# Mutating a minibinder against a DUF2442 domain protein

The target was a DUF2442 domain-containing protein from Gammaproteobacteria, possibly just one domain of it: MRIAQVIPRKGGFLHIVAEDGRCGIFDVRPYLESPAFRPLEDWEAFSRIYNGGYFVEWQCGADLSADTMEARWEKDATCAAAPDKTVQRTAS

The starting binder was a helical minibinder of 67 residues: SMLRREFKRRVYGRFKDKYPEKKPLYIPFYLRMKERVKKMSDEEKERVLNGGLEGIDAYIKEILAEL

Co-folded model of the target and the binder:
């Protein structure tokens, strides 16, 4: 997938919106056990994230590919329904 | 850095674009590229990028041979 938007969330989560309209929440917390990701326990460090299109990267040098995140993200049906809703809405 | 980010964008983007059938290798490829990029000087990165698509394709083939 190609990332249209990445939104950092408190608690160690990323809200990812793909260019094709899919979206989901990726849990970064398992990665915080590694030295490269450890600085991301701090909210200011975590919130300063770069969208590389096919990856995200933080200033400390930690990064994650879009494909890694897509493989394990929790899909959000409300996001998929909201961006490209020409047929129906999930809430009714 | 901007050069490291540009290098990853150009190489990984080109790999996925040229090899849509190799999806099982996308994650392994990225992880290998990430390891290589940590060890490459700016001059080495610039040399690959300055080779254009042929230079980038040759670099991609080096990584694929290691997977």
């Amino acid at each position: 997938m190609r990332i249209a938007q990445v939104i950092p969330r408190k608690g160690g989560f990323l809200h990812i919106v793909a260019e094709d309209g899919r979206c989901g929440i990726f849990d970064v917390r398992p990665y915080l056990e590694s030295p490269a990701f450890r600085p991301l326990e701090d909210w200011e460090a975590f919130s300063r994230i770069y969208n590389g299109g096919y990856f995200v990267e933080w200033q400390c040098g930690a990064d994650l590919s879009a494909d890694t995140m897509e493989a394990r993200w929790e899909k959000d049906a409300t996001c998929a329904a909201a961006p490209d809703k020409t047929v129906q809405r999930t809430a009714s | 850095s901007m050069l490291r980010r540009e290098f990853k964008r150009r190489v990984y983007g080109r790999f996925k674009d040229k090899y849509p059938e190799k999806k099982p290798l996308y994650i392994p490829f990225y992880l290998r590229m990430k390891e290589r990029v940590k060890k490459m000087s700016d001059e080495e990165k610039e040399r690959v990028l300055n080779g254009g698509l042929e230079g980038i394709d040759a670099y991609i083939k080096e990584i694929l041979a290691e997977l």

The site lay across strands and loops of the target and reached a neighbouring helix. It offered three aromatic side chains (Y50, Y54 and F55) among three acidic ones (E57, D63 and D67). The binder met it with R4, R5, K8, R9, Y12 and K16 from its first helix, and Y26, I27, Y30 and K34 from its second.

All structures and changes in binding described here came from computation, and none was measured. Each mutant carried one mutation and was compared with the template, meaning the best design up to that point.

## Around the target's strands

The first mutant changed R to Q at position 9, where the arginine on the binder's first helix had rested against the target's G52 and F55. Predicted affinity was about the same, and the template stayed as it was. The glutamine kept the F55 contact and made hydrogen bonds to the target's Y50 and the backbone of G52. The arginine had no salt bridge to lose, which may be why a neutral polar residue could stand in for it.

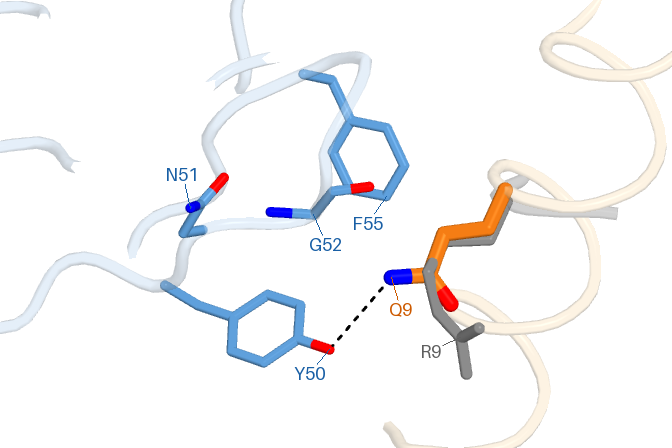
R to Q at position 9, with the old side chain in gray, the new one in orange, and target residues Y50, N51, G52 and F55 in blue. In every panel, a dashed line is a polar contact in that particular model; the text goes by what most predictions agree on, which may be fewer bonds.

On the second helix, Y to H at position 30 replaced a tyrosine that lay against the target's F55, D63 and S65 and hydrogen-bonded to D63. The modelled interaction became much weaker, so the tyrosine stayed. The mutant could not be placed on the target with confidence, leaving no new contacts to read. Histidine is shorter and more polar, and probably could not both cover F55 and reach D63.

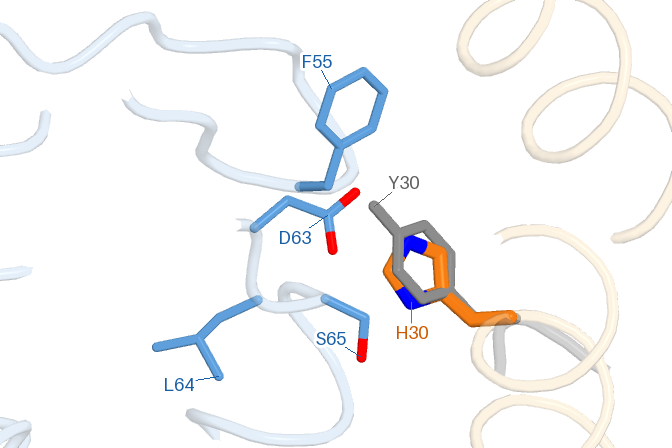
Y to H at position 30, shown with target residues F55, D63, L64 and S65.

Next came K to N at position 8. This first-helix lysine ran along the target's F55 and formed salt bridges with both E57 and D63. Predicted affinity fell sharply, and the mutation was dropped. No reliable bound structure emerged, but asparagine has neither the charge to pair with those acids nor the long hydrocarbon stem to lie on the ring, and either loss could have mattered.

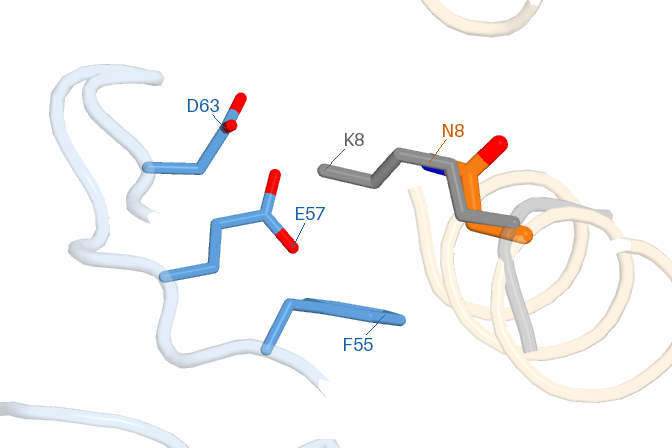
K to N at position 8, shown with target residues F55, E57 and D63.

One helical turn earlier, R to K at position 5 altered a residue that touched the target's Y50 and E57 and made a salt bridge with the latter. The modelled interaction got weaker, and the arginine was retained. Lysine still touched both residues but lost the salt bridge, and the binder's R9 now sat close to the target's R2, a like charge. Positive charge alone seemed insufficient here, perhaps because pairing with E57 depended on arginine's longer reach and broad guanidinium group.

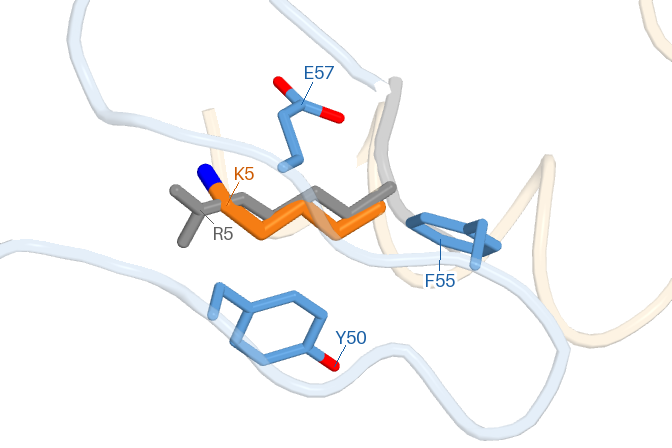
R to K at position 5, shown with target residues Y50, F55 and E57.

## Beside the target's Y54 and D63

The mutation Y to M at position 12 replaced a first-helix tyrosine that leaned on the target's loop residue Y54 and hydrogen-bonded to D67. Predicted affinity was much higher, and this mutant became the template. Methionine kept the Y54 contact without the hydrogen bond, while the binder's R9 lost its contact with the target's F55. Those losses do not explain the gain. One possibility is that a flexible, nonpolar side chain fitted against Y54 more easily than a rigid ring.

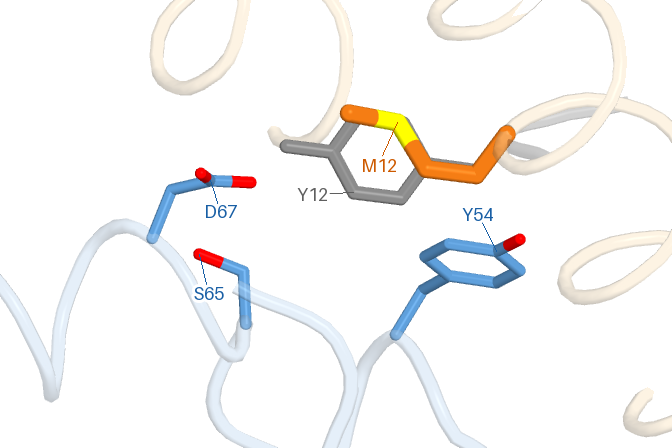
Y to M at position 12, shown with target residues Y54, S65 and D67.

With M12 in place, the next mutant changed K to S at position 34 on the second helix, where the lysine had touched the target's D63 and formed a salt bridge with it. The modelled interaction got stronger, and the template now carried both M12 and S34. Serine hydrogen-bonded to D63, and the binder's R9 picked up contacts with the target's G52 and F55. Since the binder's K8 already paired with D63, a short hydrogen-bond donor may have suited that acid better than a second long, mobile cation.

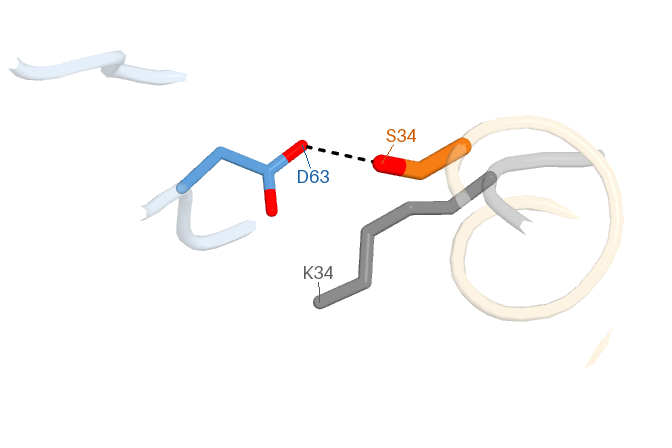
K to S at position 34, shown with target residue D63.

Back on the first helix, G to L at position 13 added a side chain where glycine had only grazed the target's Y54. Predicted affinity was far lower, and the glycine was kept. The model gave no trustworthy placement for this mutant. Leucine probably needed more room than was available, crowding either the target's loop or the binder's own helices.

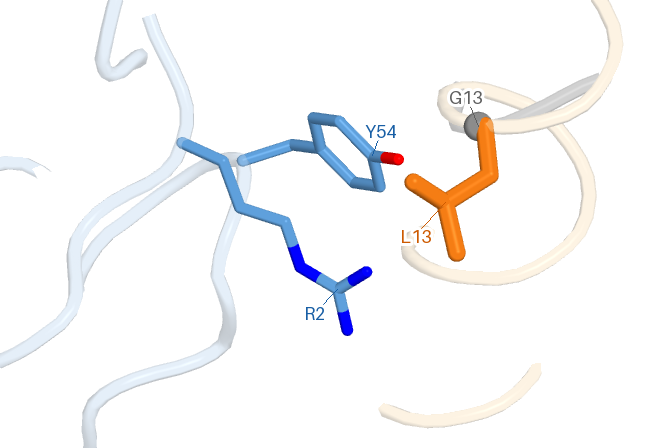
G to L at position 13, overlaid on the template's pose with target residues R2 and Y54.

## The helices behind the interface

In the binder's fourth helix, E to A at position 54 removed a glutamate that had no lasting contact with the target. Predicted affinity hardly moved, and the mutation was not carried forward. Alanine made no steady contact either, so the charge there appeared to matter little to the interface.

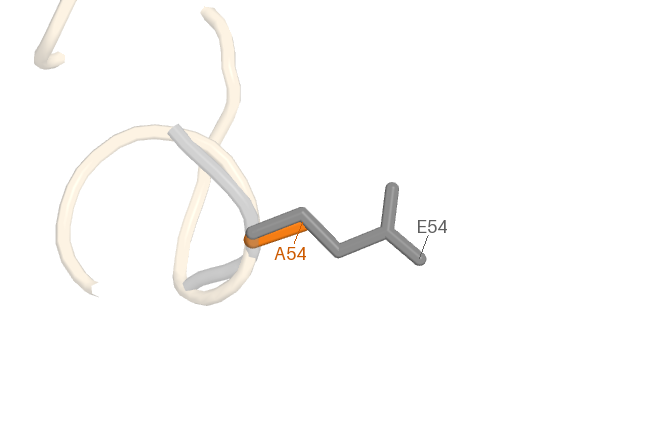
E to A at binder position 54, with no target residue near enough to draw.

The third helix received V to I at position 48, another residue without a consistent partner on the target. The modelled interaction was essentially unchanged, as was the template. Isoleucine also stayed out of the interface, and the binder presumably had room for the extra carbon.

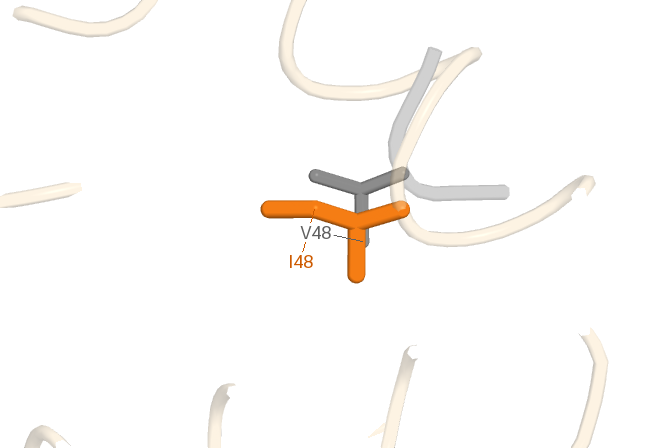
V to I at position 48, with no target residue within drawing distance.

## Facing the target's E57, D63 and D67

The mutation K to E at position 16 reversed the charge of a first-helix lysine that lay against the target's Y54 and made a salt bridge with D67. The modelled interaction weakened greatly, and the lysine stayed. No dependable complex was predicted. The likely cause was that an attraction to D67 had turned into repulsion between two carboxylates.

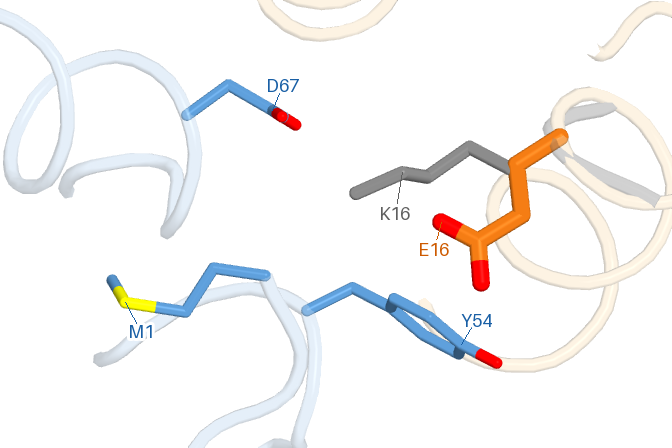
K to E at position 16, overlaid on the template's pose with target residues M1, Y54 and D67.

Another mutant changed K to E at position 8, the lysine that crossed the target's F55 and paired with E57 and D63. Its predicted affinity was much lower, and it was set aside. Its position on the target was uncertain, but in the template's arrangement the glutamate would have faced two acids. Neutral asparagine had also fared badly here, which suggested that losing the lysine was costly even without added repulsion.

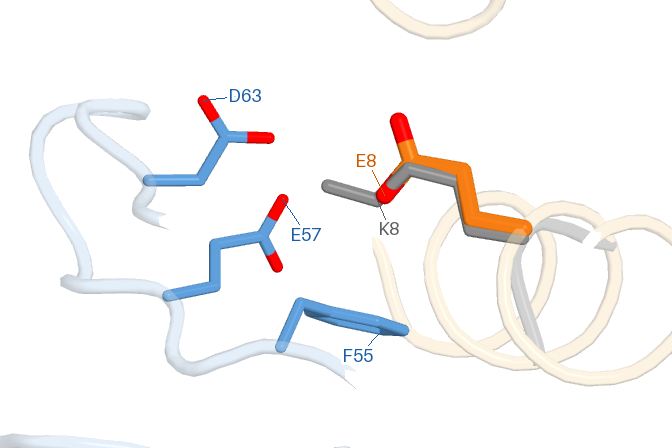
K to E at position 8, overlaid on the template's pose with target residues F55, E57 and D63.

On the second helix, I to K at position 27 put a positive charge where isoleucine had nestled against the target's helical residues D67 and T68. The result was a far weaker modelled interaction, so isoleucine remained. There was no reliable structure to inspect. A nearby acid was evidently not enough to favor lysine, perhaps because the spot needed compact nonpolar packing and D67 already had the binder's K16 as a partner.

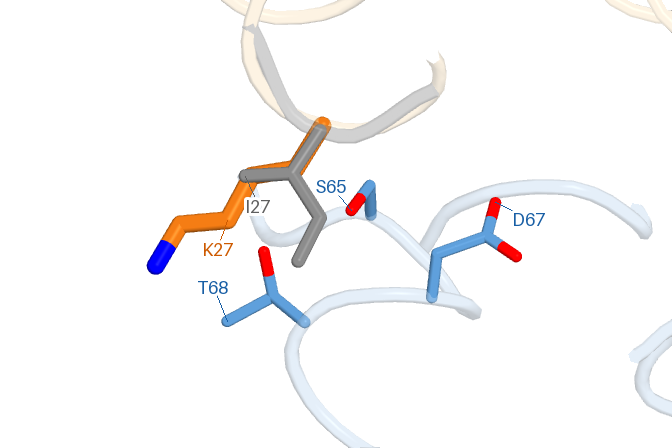
I to K at position 27, overlaid on the template's pose with target residues S65, D67 and T68.

## Over the target's Y50 and F55

The mutation R to E at position 5 replaced the arginine that, in this template, rested on the target's Y50 and paired with E57. Predicted affinity dropped steeply, and the mutation was discarded. The binder no longer had a well-defined placement. Glutamate would have removed the salt bridge and set a negative charge next to E57, plausibly explaining a larger loss than lysine had caused.

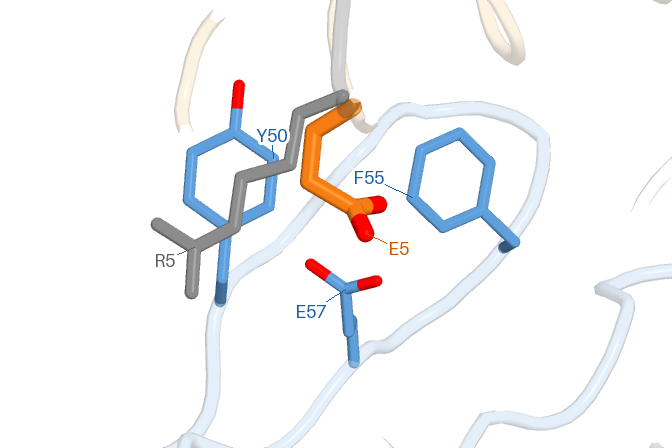
R to E at position 5, overlaid on the template's pose with target residues Y50, F55 and E57.

Then R to Y at position 5 exchanged the same arginine, with its Y50 contact and E57 salt bridge, for an aromatic residue. The modelled interaction was much weaker here too, and the template held. No convincing bound arrangement was found. Any stacking with the target's Y50 apparently could not make up for the missing charge or the bulkier ring. All three replacements at this position were consistent with a need for arginine's pairing with E57.

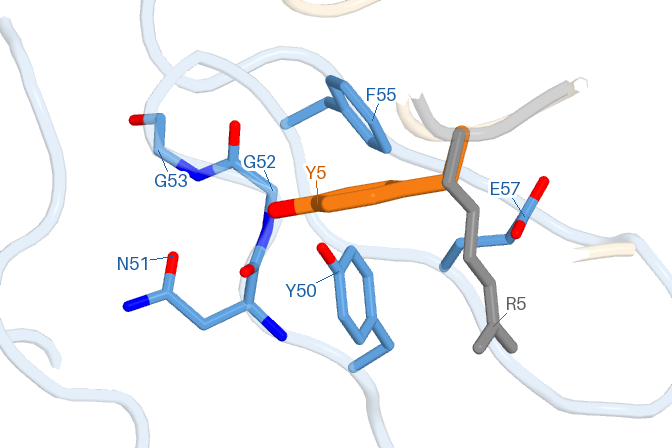
R to Y at position 5, overlaid on the template's pose with target residues including Y50, F55 and E57.

With R to W at position 9, a large ring replaced an arginine that by now hydrogen-bonded to the target's Y50 as well as touching G52 and F55. Predicted affinity stayed roughly level, and R9 was kept. Tryptophan settled against different target residues, R2, G53 and Y54, while the binder's R5 gained a contact with F55. The new packing may have offset what was lost. Together with the glutamine mutant, this pointed to a tolerant position.

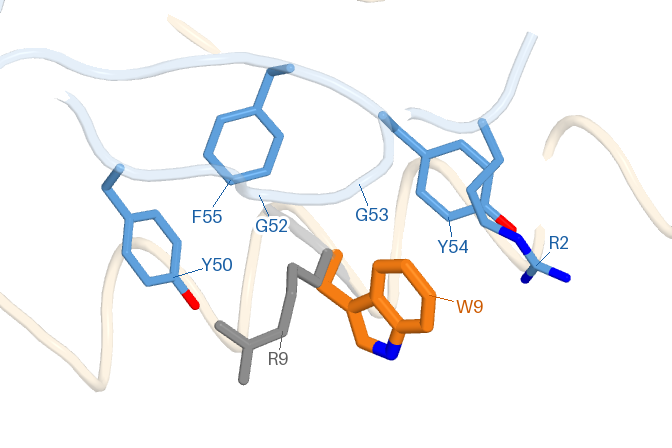
R to W at position 9, shown with target residues R2, Y50, G52, G53, Y54 and F55.

The mutation Y to H at position 30 was also made in the template carrying M12 and S34, where the tyrosine still met the target's F55, D63 and S65 and hydrogen-bonded to D63. Predicted affinity was again far lower, and the mutation was rejected. As before, the complex could not be modelled with confidence. The same outcome in two backgrounds supported the inference that tyrosine's size and hydroxyl suited this spot.

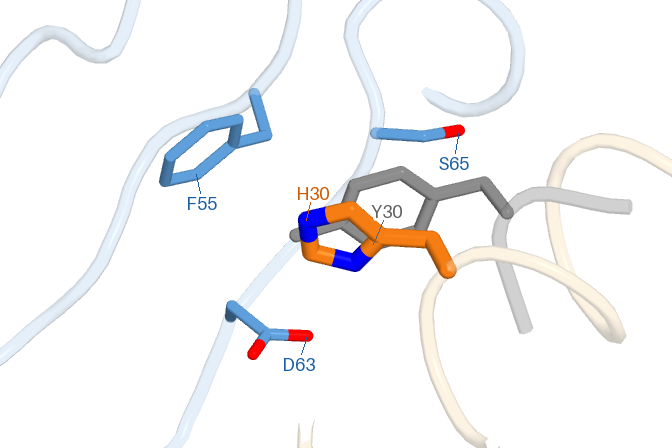
Y to H at position 30, shown with target residues F55, D63 and S65.

## The interface as a whole

The best design carried two mutations, Y to M at position 12 and K to S at position 34. Its interface was modelled with confidence, and its predicted affinity was much higher than the starting binder's.

Its sequence was: SMLRREFKRRVMGRFKDKYPEKKPLYIPFYLRMSERVKKMSDEEKERVLNGGLEGIDAYIKEILAEL

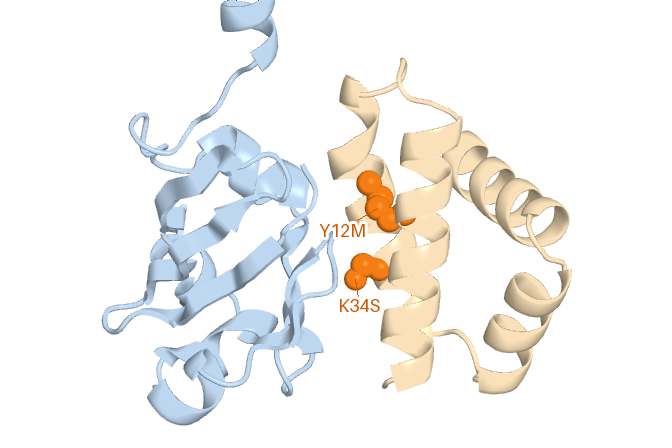
The final complex, with the target in pale blue, the binder in pale orange, and the binder's M12 and S34 side chains as orange spheres.

The predictions favored a binder that met the target's acids with long, positive side chains that also lay across its aromatic rings. Binder R5 paired with target E57 beside Y50, K8 with E57 and D63 over F55, and K16 with D67 beside Y54. On the second helix, they favored tyrosine at position 30 and nonpolar isoleucine at 27. Binder R4 and Y26 also contacted the target, but were never mutated.

The predicted gains came from flexible, nonpolar methionine at position 12 and a small hydrogen-bonding serine at 34. Position 9 accepted arginine, glutamine or tryptophan, and the mutations at 48 and 54 made little difference. The changes to avoid, according to the predictions, were acids at 5, 8 or 16, lysine or tyrosine at 5, asparagine at 8, a bulky residue such as leucine at 13, lysine at 27 and histidine at 30.